# Mutating a nanobody against a YlxM/p13-like protein

The target was a putative helix-turn-helix protein, YlxM/p13-like, from Selenomonas.

Target sequence, possibly a single domain: MNQKSKDARSQLKRATRREFERLVYEAMLTPMQEHIIRLHIVKDVSVPIIAMRMALSETTVRNNLAAIYDKVAKI

Starting nanobody, numbered sequentially along the chain: QVQLQESGGGLVQAGGSLRLSCAASGRTISNYIVGWFRQAPGKEREFVATIFPGDGSTYYTDSVKGRFTISRDNAKNTVYLQMNSLKPDDTAVYYCAAIDEALLYSLVRDDPVYWGQGTQVTVSS

The predicted pose of the binder on its target:
């Protein structure tokens, strides 16, 4: 994960509720990406458990997290 | 409170089969999402398979598709993992995990995940 994406992850983790909602709105996430990021950042759910809950591979979850962070970094 | 106990692990030659059981106590798990995970030495725990309540739909990670089958027996409060055509790469400690489906819409951070203690599966070449 590049530095801009690491910064985006940190920004989401430290965000207030209002800031998080703004970032998610502006990032133009797919519905699946929005579900993943809310589980991972807001509810602190690990990648393997997200995979279980959403019937996705762990690779798919990780790839979507990377895509989410890239989208947030481009705001 | 749900308690989970895995059993059925052991030593088996490549190409062989094992059936793992995840027996629940404390509460019925008929409305829980139940999954199997595995952890090989020196690796992180990885997701293997899940079974959903209701219609009993299932999902498998690619490396086990066609070889492993997850199933549920609500009368026995037990979930199974039938493992066929075992390969040395399947060697791991296998854990079951359960999440109450009713909590999927909860606002509570870090929803409880109930874990068993694990059962060892060793596949020799």
């Amino acid at each position: 994960m590049n530095q801009k994406s690491k910064d985006a992850r940190s920004q989401l983790k430290r965000a207030t509720r209002r800031e998080f909602e703004r970032l998610v709105y502006e990032a133009m996430l797919t519905p699946m990406q929005e579900h993943i990021i809310r589980l991972h950042i807001v509810k602190d759910v690990s990648v393997p458990i997200i995979a279980m809950r959403m019937a996705l591979s762990e690779t798919t979850v990780r790839n979507n997290l990377a895509a989410i962070y890239d989208k947030v970094a481009k705001i | 409170q749900v308690q989970l106990q895995e059993s059925g692990g052991g030593l088996v030659q490549a190409g062989g089969s094992l059936r793992l059981s995840c027996a629940a106590s404390g509460r019925t798990i008929s409305n829980y999402i139940v999954g199997w995970f595995r952890q090989a030495p020196g690796k992180e725990r990885e997701f293997v398979a899940t079974i959903f309540p209701g219609d009993g739909s299932t999902y498998y990670t690619d490396s086990v598709k066609g070889r492993f089958t997850i199933s549920r027996d609500n009368a026995k409060n037990t979930v199974y993992l039938q493992m066929n055509s075992l390969k040395p790469d399947d060697t791991a400690v296998y854990y079951c995990a359960a999440i109450d489906e009713a909590l999927l819409y909860s606002l509570v951070r870090d929803d409880p995940v109930y874990w068993g203690q694990g059962t060892q599966v060793t596949v020799s070449s």

All structures and binding outcomes here were predicted by computation, and none came from an assay.

## 1. L104A and S106Q

In the binder's CDR3, L104 lay against target R53, and S106 made a backbone hydrogen bond to target K43. With both mutated, predicted binding fell sharply, and the starting design remained the current lead.

The mutant could not be placed reliably on the target. Alanine may have left R53 poorly covered, or the longer glutamine may have disturbed the loop.

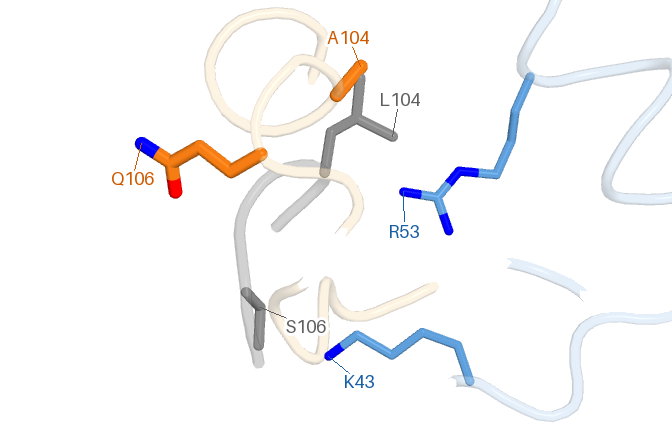
L104A and S106Q near target K43 and R53, with old side chains gray, new ones orange and target residues blue. Only one of the repeated predictions is pictured each time, with dashes for its possible hydrogen bonds; the description keeps to bonds found in a majority of the models.

## 2. F52W and A97I

CDR2's F52 rested on target R53 and A55, while CDR3's A97 grazed target M52. With these mutations in place, the binder was predicted to fall far short of the current lead.

No convincing complex emerged. Both replacements added bulk, so crowding around target M52 and R53 was a plausible cause.

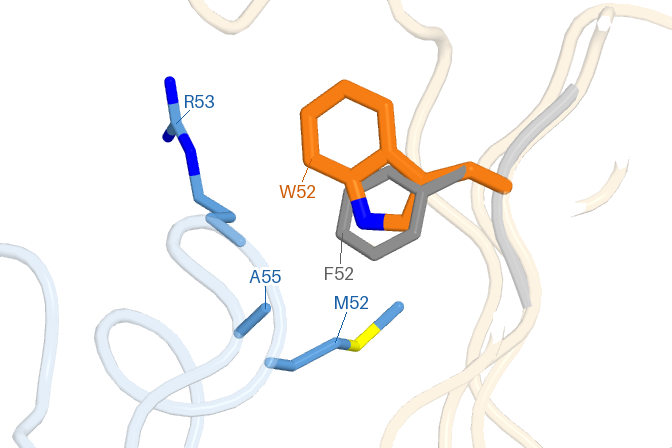
F52W, overlaid on the earlier design's pose, with target M52, R53 and A55.

## 3. Y59F, L104H and Y105D

CDR2's Y59 covered the target's A55–L56–S57 loop and hydrogen-bonded to the S57 backbone. In CDR3, L104 contacted target R53, and Y105 had no consistent partner. Predicted affinity increased, and this mutant became the current lead.

F59 kept the loop packing without the hydrogen bond. H104 hydrogen-bonded to target R53, and D105 replaced S106 in making a backbone hydrogen bond to target K43. Binder T50 also gained a bond to the target's M52 backbone. Histidine may have suited arginine's polar tip better than leucine did, but the three contributions could not be separated.

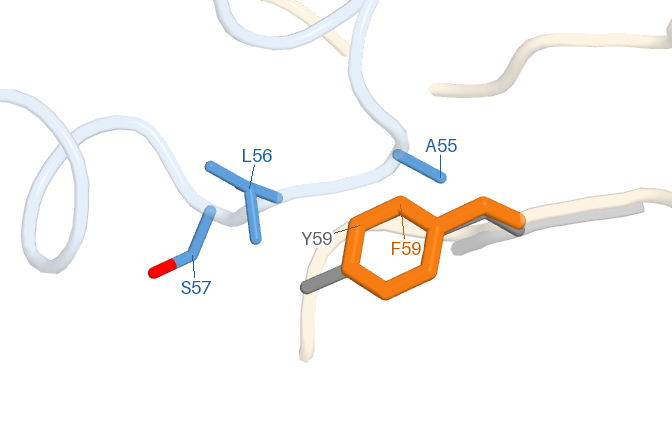
Y59F beside target A55, L56 and S57.

## 4. T50S, F59M and L107V

CDR2's T50 both packed against target M52 and bonded to its backbone, F59 covered the target's A55–S57 loop, and CDR3's L107 brushed target R17. This mutant was dropped as a much weaker predicted binder.

Its position on the target was uncertain. Serine lacks threonine's methyl group, methionine lacks a flat ring, and valine is shorter than leucine, so several small packing losses may have added up.

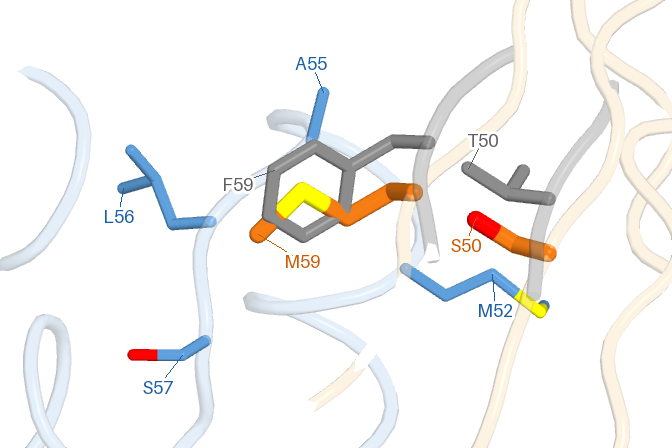
F59M and T50S with target M52, A55, L56 and S57.

## 5. I99V and R109I

In CDR3, I99 sat against target M52 and R53, while R109 only skimmed target V42, K43 and D44. With both mutations installed, the binder was expected to be roughly equivalent to the current lead, and neither was kept.

V99 held on to M52 but lost R53, I109 just reached K43, and binder D105 lost its bond to K43. Those contacts, like the charge at 109, appeared to contribute little.

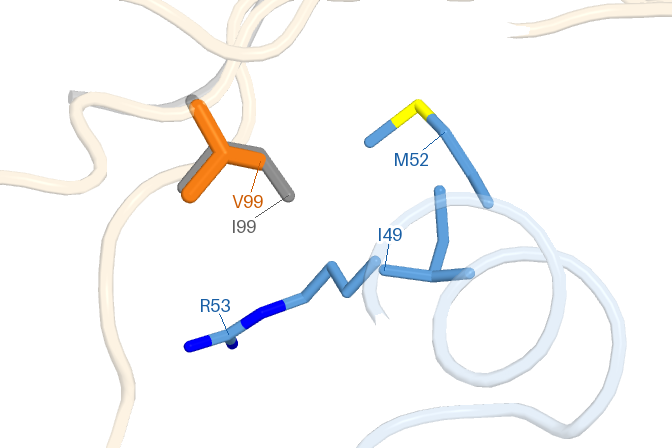
I99V among target I49, M52 and R53.

## 6. V34M and F52R

CDR1's V34 was in marginal contact with target M52, and F52 still lay on target R53 and A55. Predicted binding went up, making this mutant the current lead.

M34 stayed peripheral, whereas R52 hydrogen-bonded to the target's R53 backbone. Binder T50 traded its M52 contacts for packing on A55, A97 settled against M52, and D105 lost its K43 bond. Arginine is a long, flexible donor suited to reaching a backbone carbonyl, which made it the likelier contributor, though it was not tested alone.

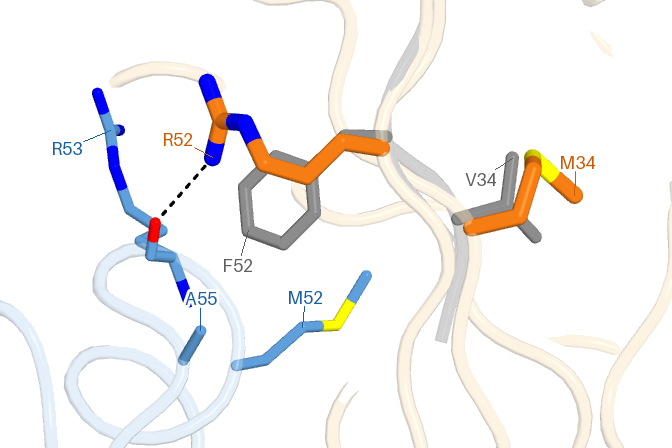
F52R and V34M with target M52, R53 and A55.

## 7. G35T, D111E and V113M

CDR1's G35 lay at the edge of target M52. In CDR3, D111 formed salt bridges with target K43 and R53, and V113 leaned on target I49. The mutant badly underperformed the current lead in the prediction.

It found no dependable binding mode. Glutamate preserved the charge, but its extra methylene could have misaligned the salt bridges. Threonine and methionine also demanded more room, so any of the three could have been responsible.

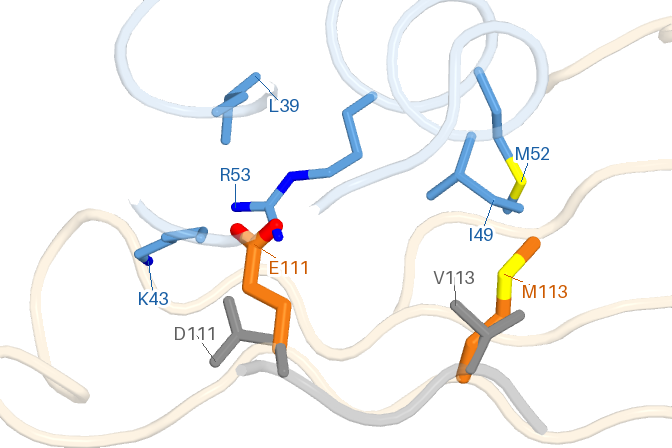
D111E and V113M, overlaid on the earlier design's pose, with target L39, K43, I49, M52 and R53.

## 8. L107P and R109I

In the current lead's CDR3, L107 had no lasting contact with the target, and R109 only grazed target K43. The mutant's computed affinity about matched the lead's, which was retained.

P107 likewise stayed clear of the target, and I109 remained at the fringe of K43. These side chains were probably too peripheral to matter much.

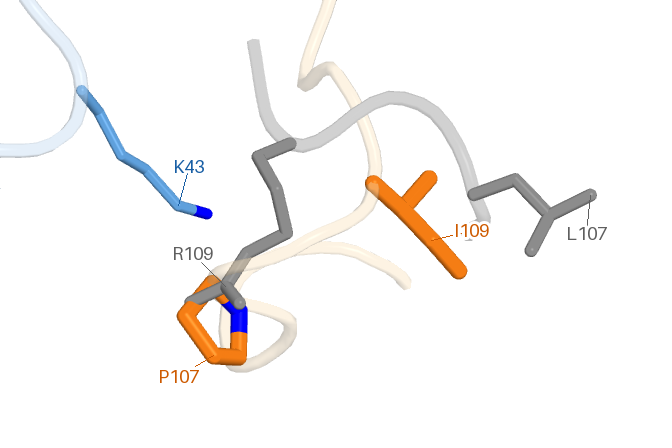
R109I and L107P near target K43.

## 9. F59Y and D111R

Binder F59 covered the target's A55–S57 loop, and D111 paired with target K43 and R53. This mutant was discarded, with far poorer predicted binding.

No trustworthy pose was obtained. The starting design had accommodated tyrosine at 59, so suspicion fell mainly on D111R, which put a positive charge where an acid had bridged two basic residues.

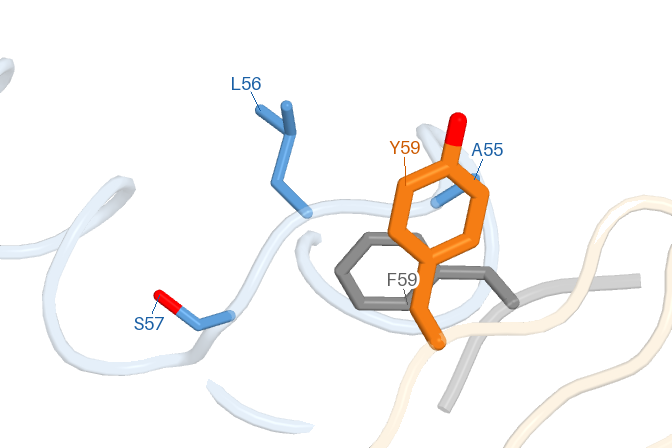
F59Y alongside target A55, L56 and S57.

## 10. M34V and I99V

Binder M34 made only glancing contact with target M52, while I99 packed against target M52 and R53. With valine at both positions, the mutant was predicted to be a superior binder and became the current lead.

The restored V34 remained marginal, and V99 kept both partners. Binder I33 gained contact with R53, and T50 recovered its packing and hydrogen bond at M52, while A97 lost its packing there. The smaller side chains may have let the surfaces settle together. Since I99V had brought no gain alongside R109I in mutant 5, its effect may have depended on context.

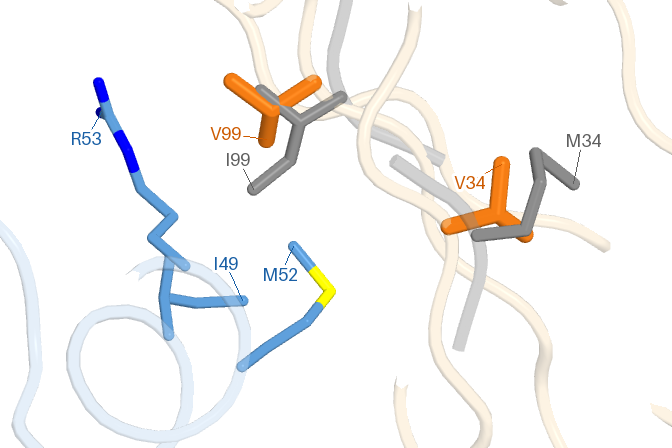
I99V and M34V with target I49, M52 and R53.

## 11. L107P and R109I

In the current lead, binder L107 now rested on target R17, and R109 on target K43. Predicted binding stayed about level, and the lead was unchanged.

P107 gave up R17 and just touched target V42. Binder I109 and H104 made backbone hydrogen bonds to K43, while V108 lost its own and D111 lost some packing there. CDR3 seemed able to hold K43 in more than one way.

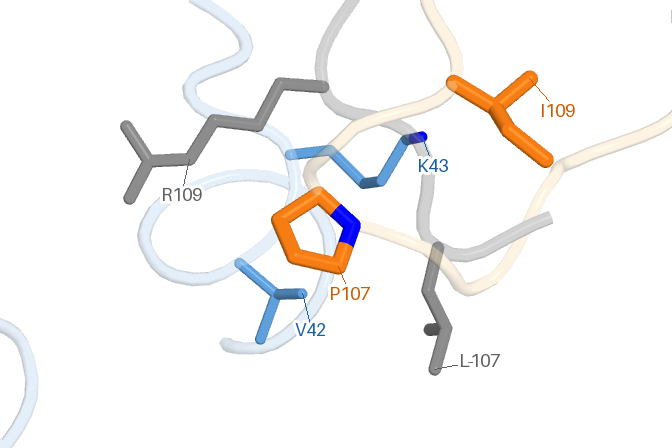
R109I and L107P near target V42 and K43, with the old binder overlaid on the new pose.

## 12. F59M and R109H

Binder F59 spanned target A55, L56 and S57, and R109 lay against target K43. With these mutations, the binder was predicted to underperform the current lead.

M59 reached A55 and L56 but not S57. H109 took over from V108 in making a backbone hydrogen bond to K43, and binder R52 gained packing on A55. A similar exchange at K43 had been harmless in mutant 11, which pointed to methionine covering the loop less well than a ring.

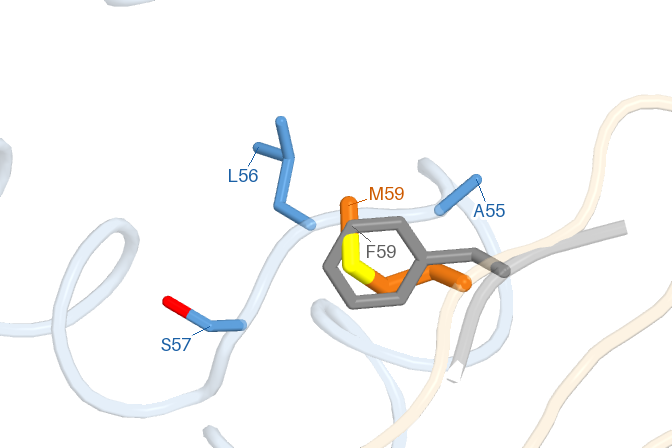
F59M next to target A55, L56 and S57.

## 13. F59Y and L107P

Binder F59 sat on the target's A55–S57 loop, and L107 on target R17. Computed affinity decreased relative to the current lead.

Y59 kept all three loop contacts but did not regain the starting design's hydrogen bond. P107 left R17 and brushed target K43, while binder H104 picked up target H35. Proline had been tolerated alongside R109I, so tyrosine was the stronger suspect, perhaps because its hydroxyl lost water without finding a partner.

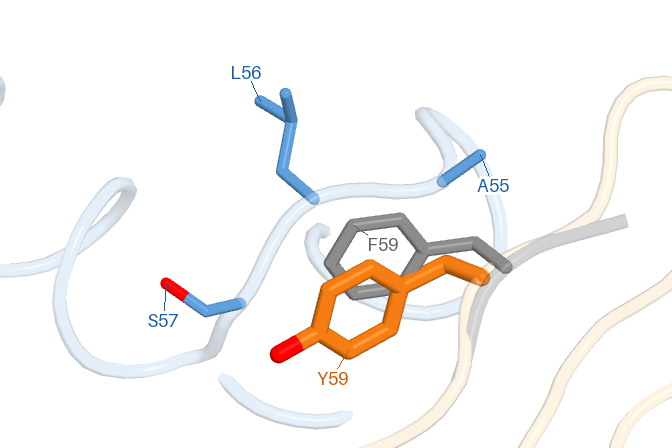
F59Y against target A55, L56 and S57.

## 14. F59Y, D105Y and R109P

Binder F59 covered the target's A55–S57 loop, D105 had no regular partner, and R109 contacted target K43. The mutant was set aside as a weaker predicted binder.

Y59 packed as before, Y105 stayed off the target, and P109 lay against K43 and D44. The contacts did not explain the decline. An unpaired hydroxyl at 59, a stiffer CDR3 or the loss of an acid near a basic surface were all possible causes.

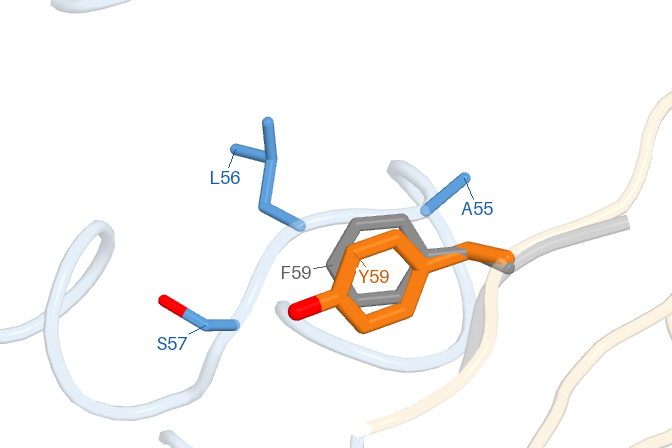
F59Y with target A55, L56 and S57.

## 15. R52Y and L107I

Binder R52 hydrogen-bonded to the target's R53 backbone, and L107 touched target R17. With both replaced, the mutant was expected to be a greatly inferior binder and was not kept.

It could not be docked with confidence. Position 107 had tolerated even proline, so R52Y was the likelier cause. A rigid ring probably could not reproduce arginine's reach to the backbone, and tryptophan here had also accompanied a steep predicted loss.

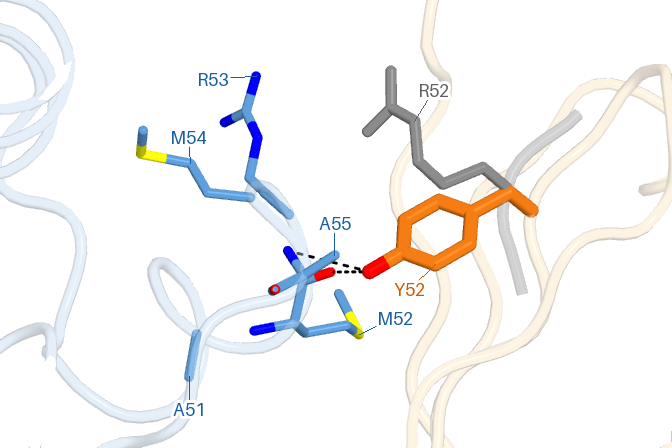
R52Y beside target A51, M52, R53, M54 and A55.

## 16. F59Y, V99F and L107S

Binder F59 lay on the target's A55–S57 loop, V99 on target M52 and R53, and L107 on target R17. Predicted binding dropped steeply, leaving the current lead in place.

Y59 retained its packing, but F99 lost M52 and S107 lost steady contact with the target. The fall exceeded those in mutants 13 and 14, which also carried F59Y, suggesting that phenylalanine was too large for position 99, although serine may have contributed.

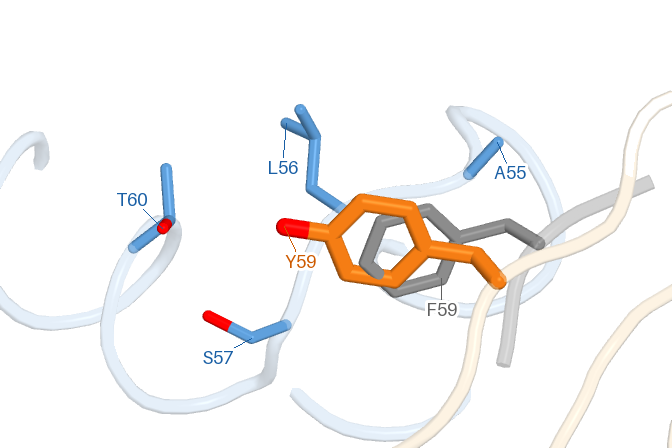
F59Y near target A55, L56, S57 and T60.

## The final design and what the target wants

Mutant 10 was the best overall, differing from the start by F52R, Y59F, I99V, L104H and Y105D. It was predicted to bind far better than the starting nanobody, although its modelled interface was only moderately certain.

Final sequence: QVQLQESGGGLVQAGGSLRLSCAASGRTISNYIVGWFRQAPGKEREFVATIRPGDGSTFYTDSVKGRFTISRDNAKNTVYLQMNSLKPDDTAVYYCAAVDEALHDSLVRDDPVYWGQGTQVTVSS

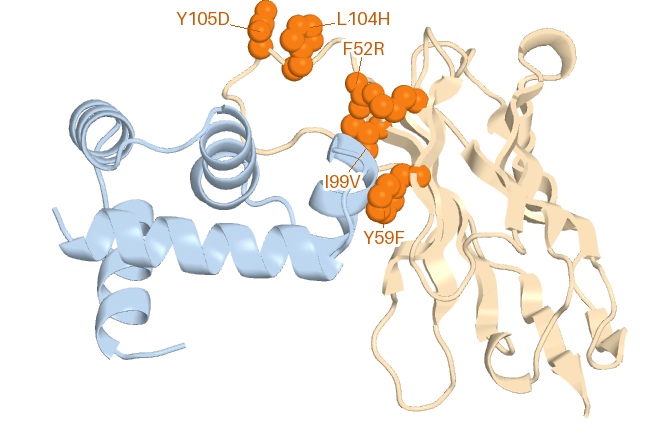
The whole final complex, with the target pale blue, the binder pale orange and side chains that differ from the start as orange spheres.

The predictions favored a snug hydrophobic surface around target P48, I49, A51 and M52. Binder I33, F37, F47 and W115 supplied much of it, though they were never varied. Compact side chains at T50, V99 and V113 completed it, with T50 also bonding to the target's M52 backbone. On the target's A55–S57 loop, phenylalanine at binder 59 was preferred to tyrosine or methionine.

Target K43 and R53 appeared to want aspartate at binder 111 to bridge them, arginine at 52 to reach the R53 backbone, and a CDR3 backbone hydrogen bond at K43, made in the final design by V108. H104 and D105 arrived with a predicted gain but kept no firm contacts, while positions 107 and 109 were fairly forgiving.

The mutations to avoid, inferred from mutants that each carried several, were those that lengthened or reversed the charge of D111, put tryptophan or tyrosine at 52, or added bulk against target M52 and I49.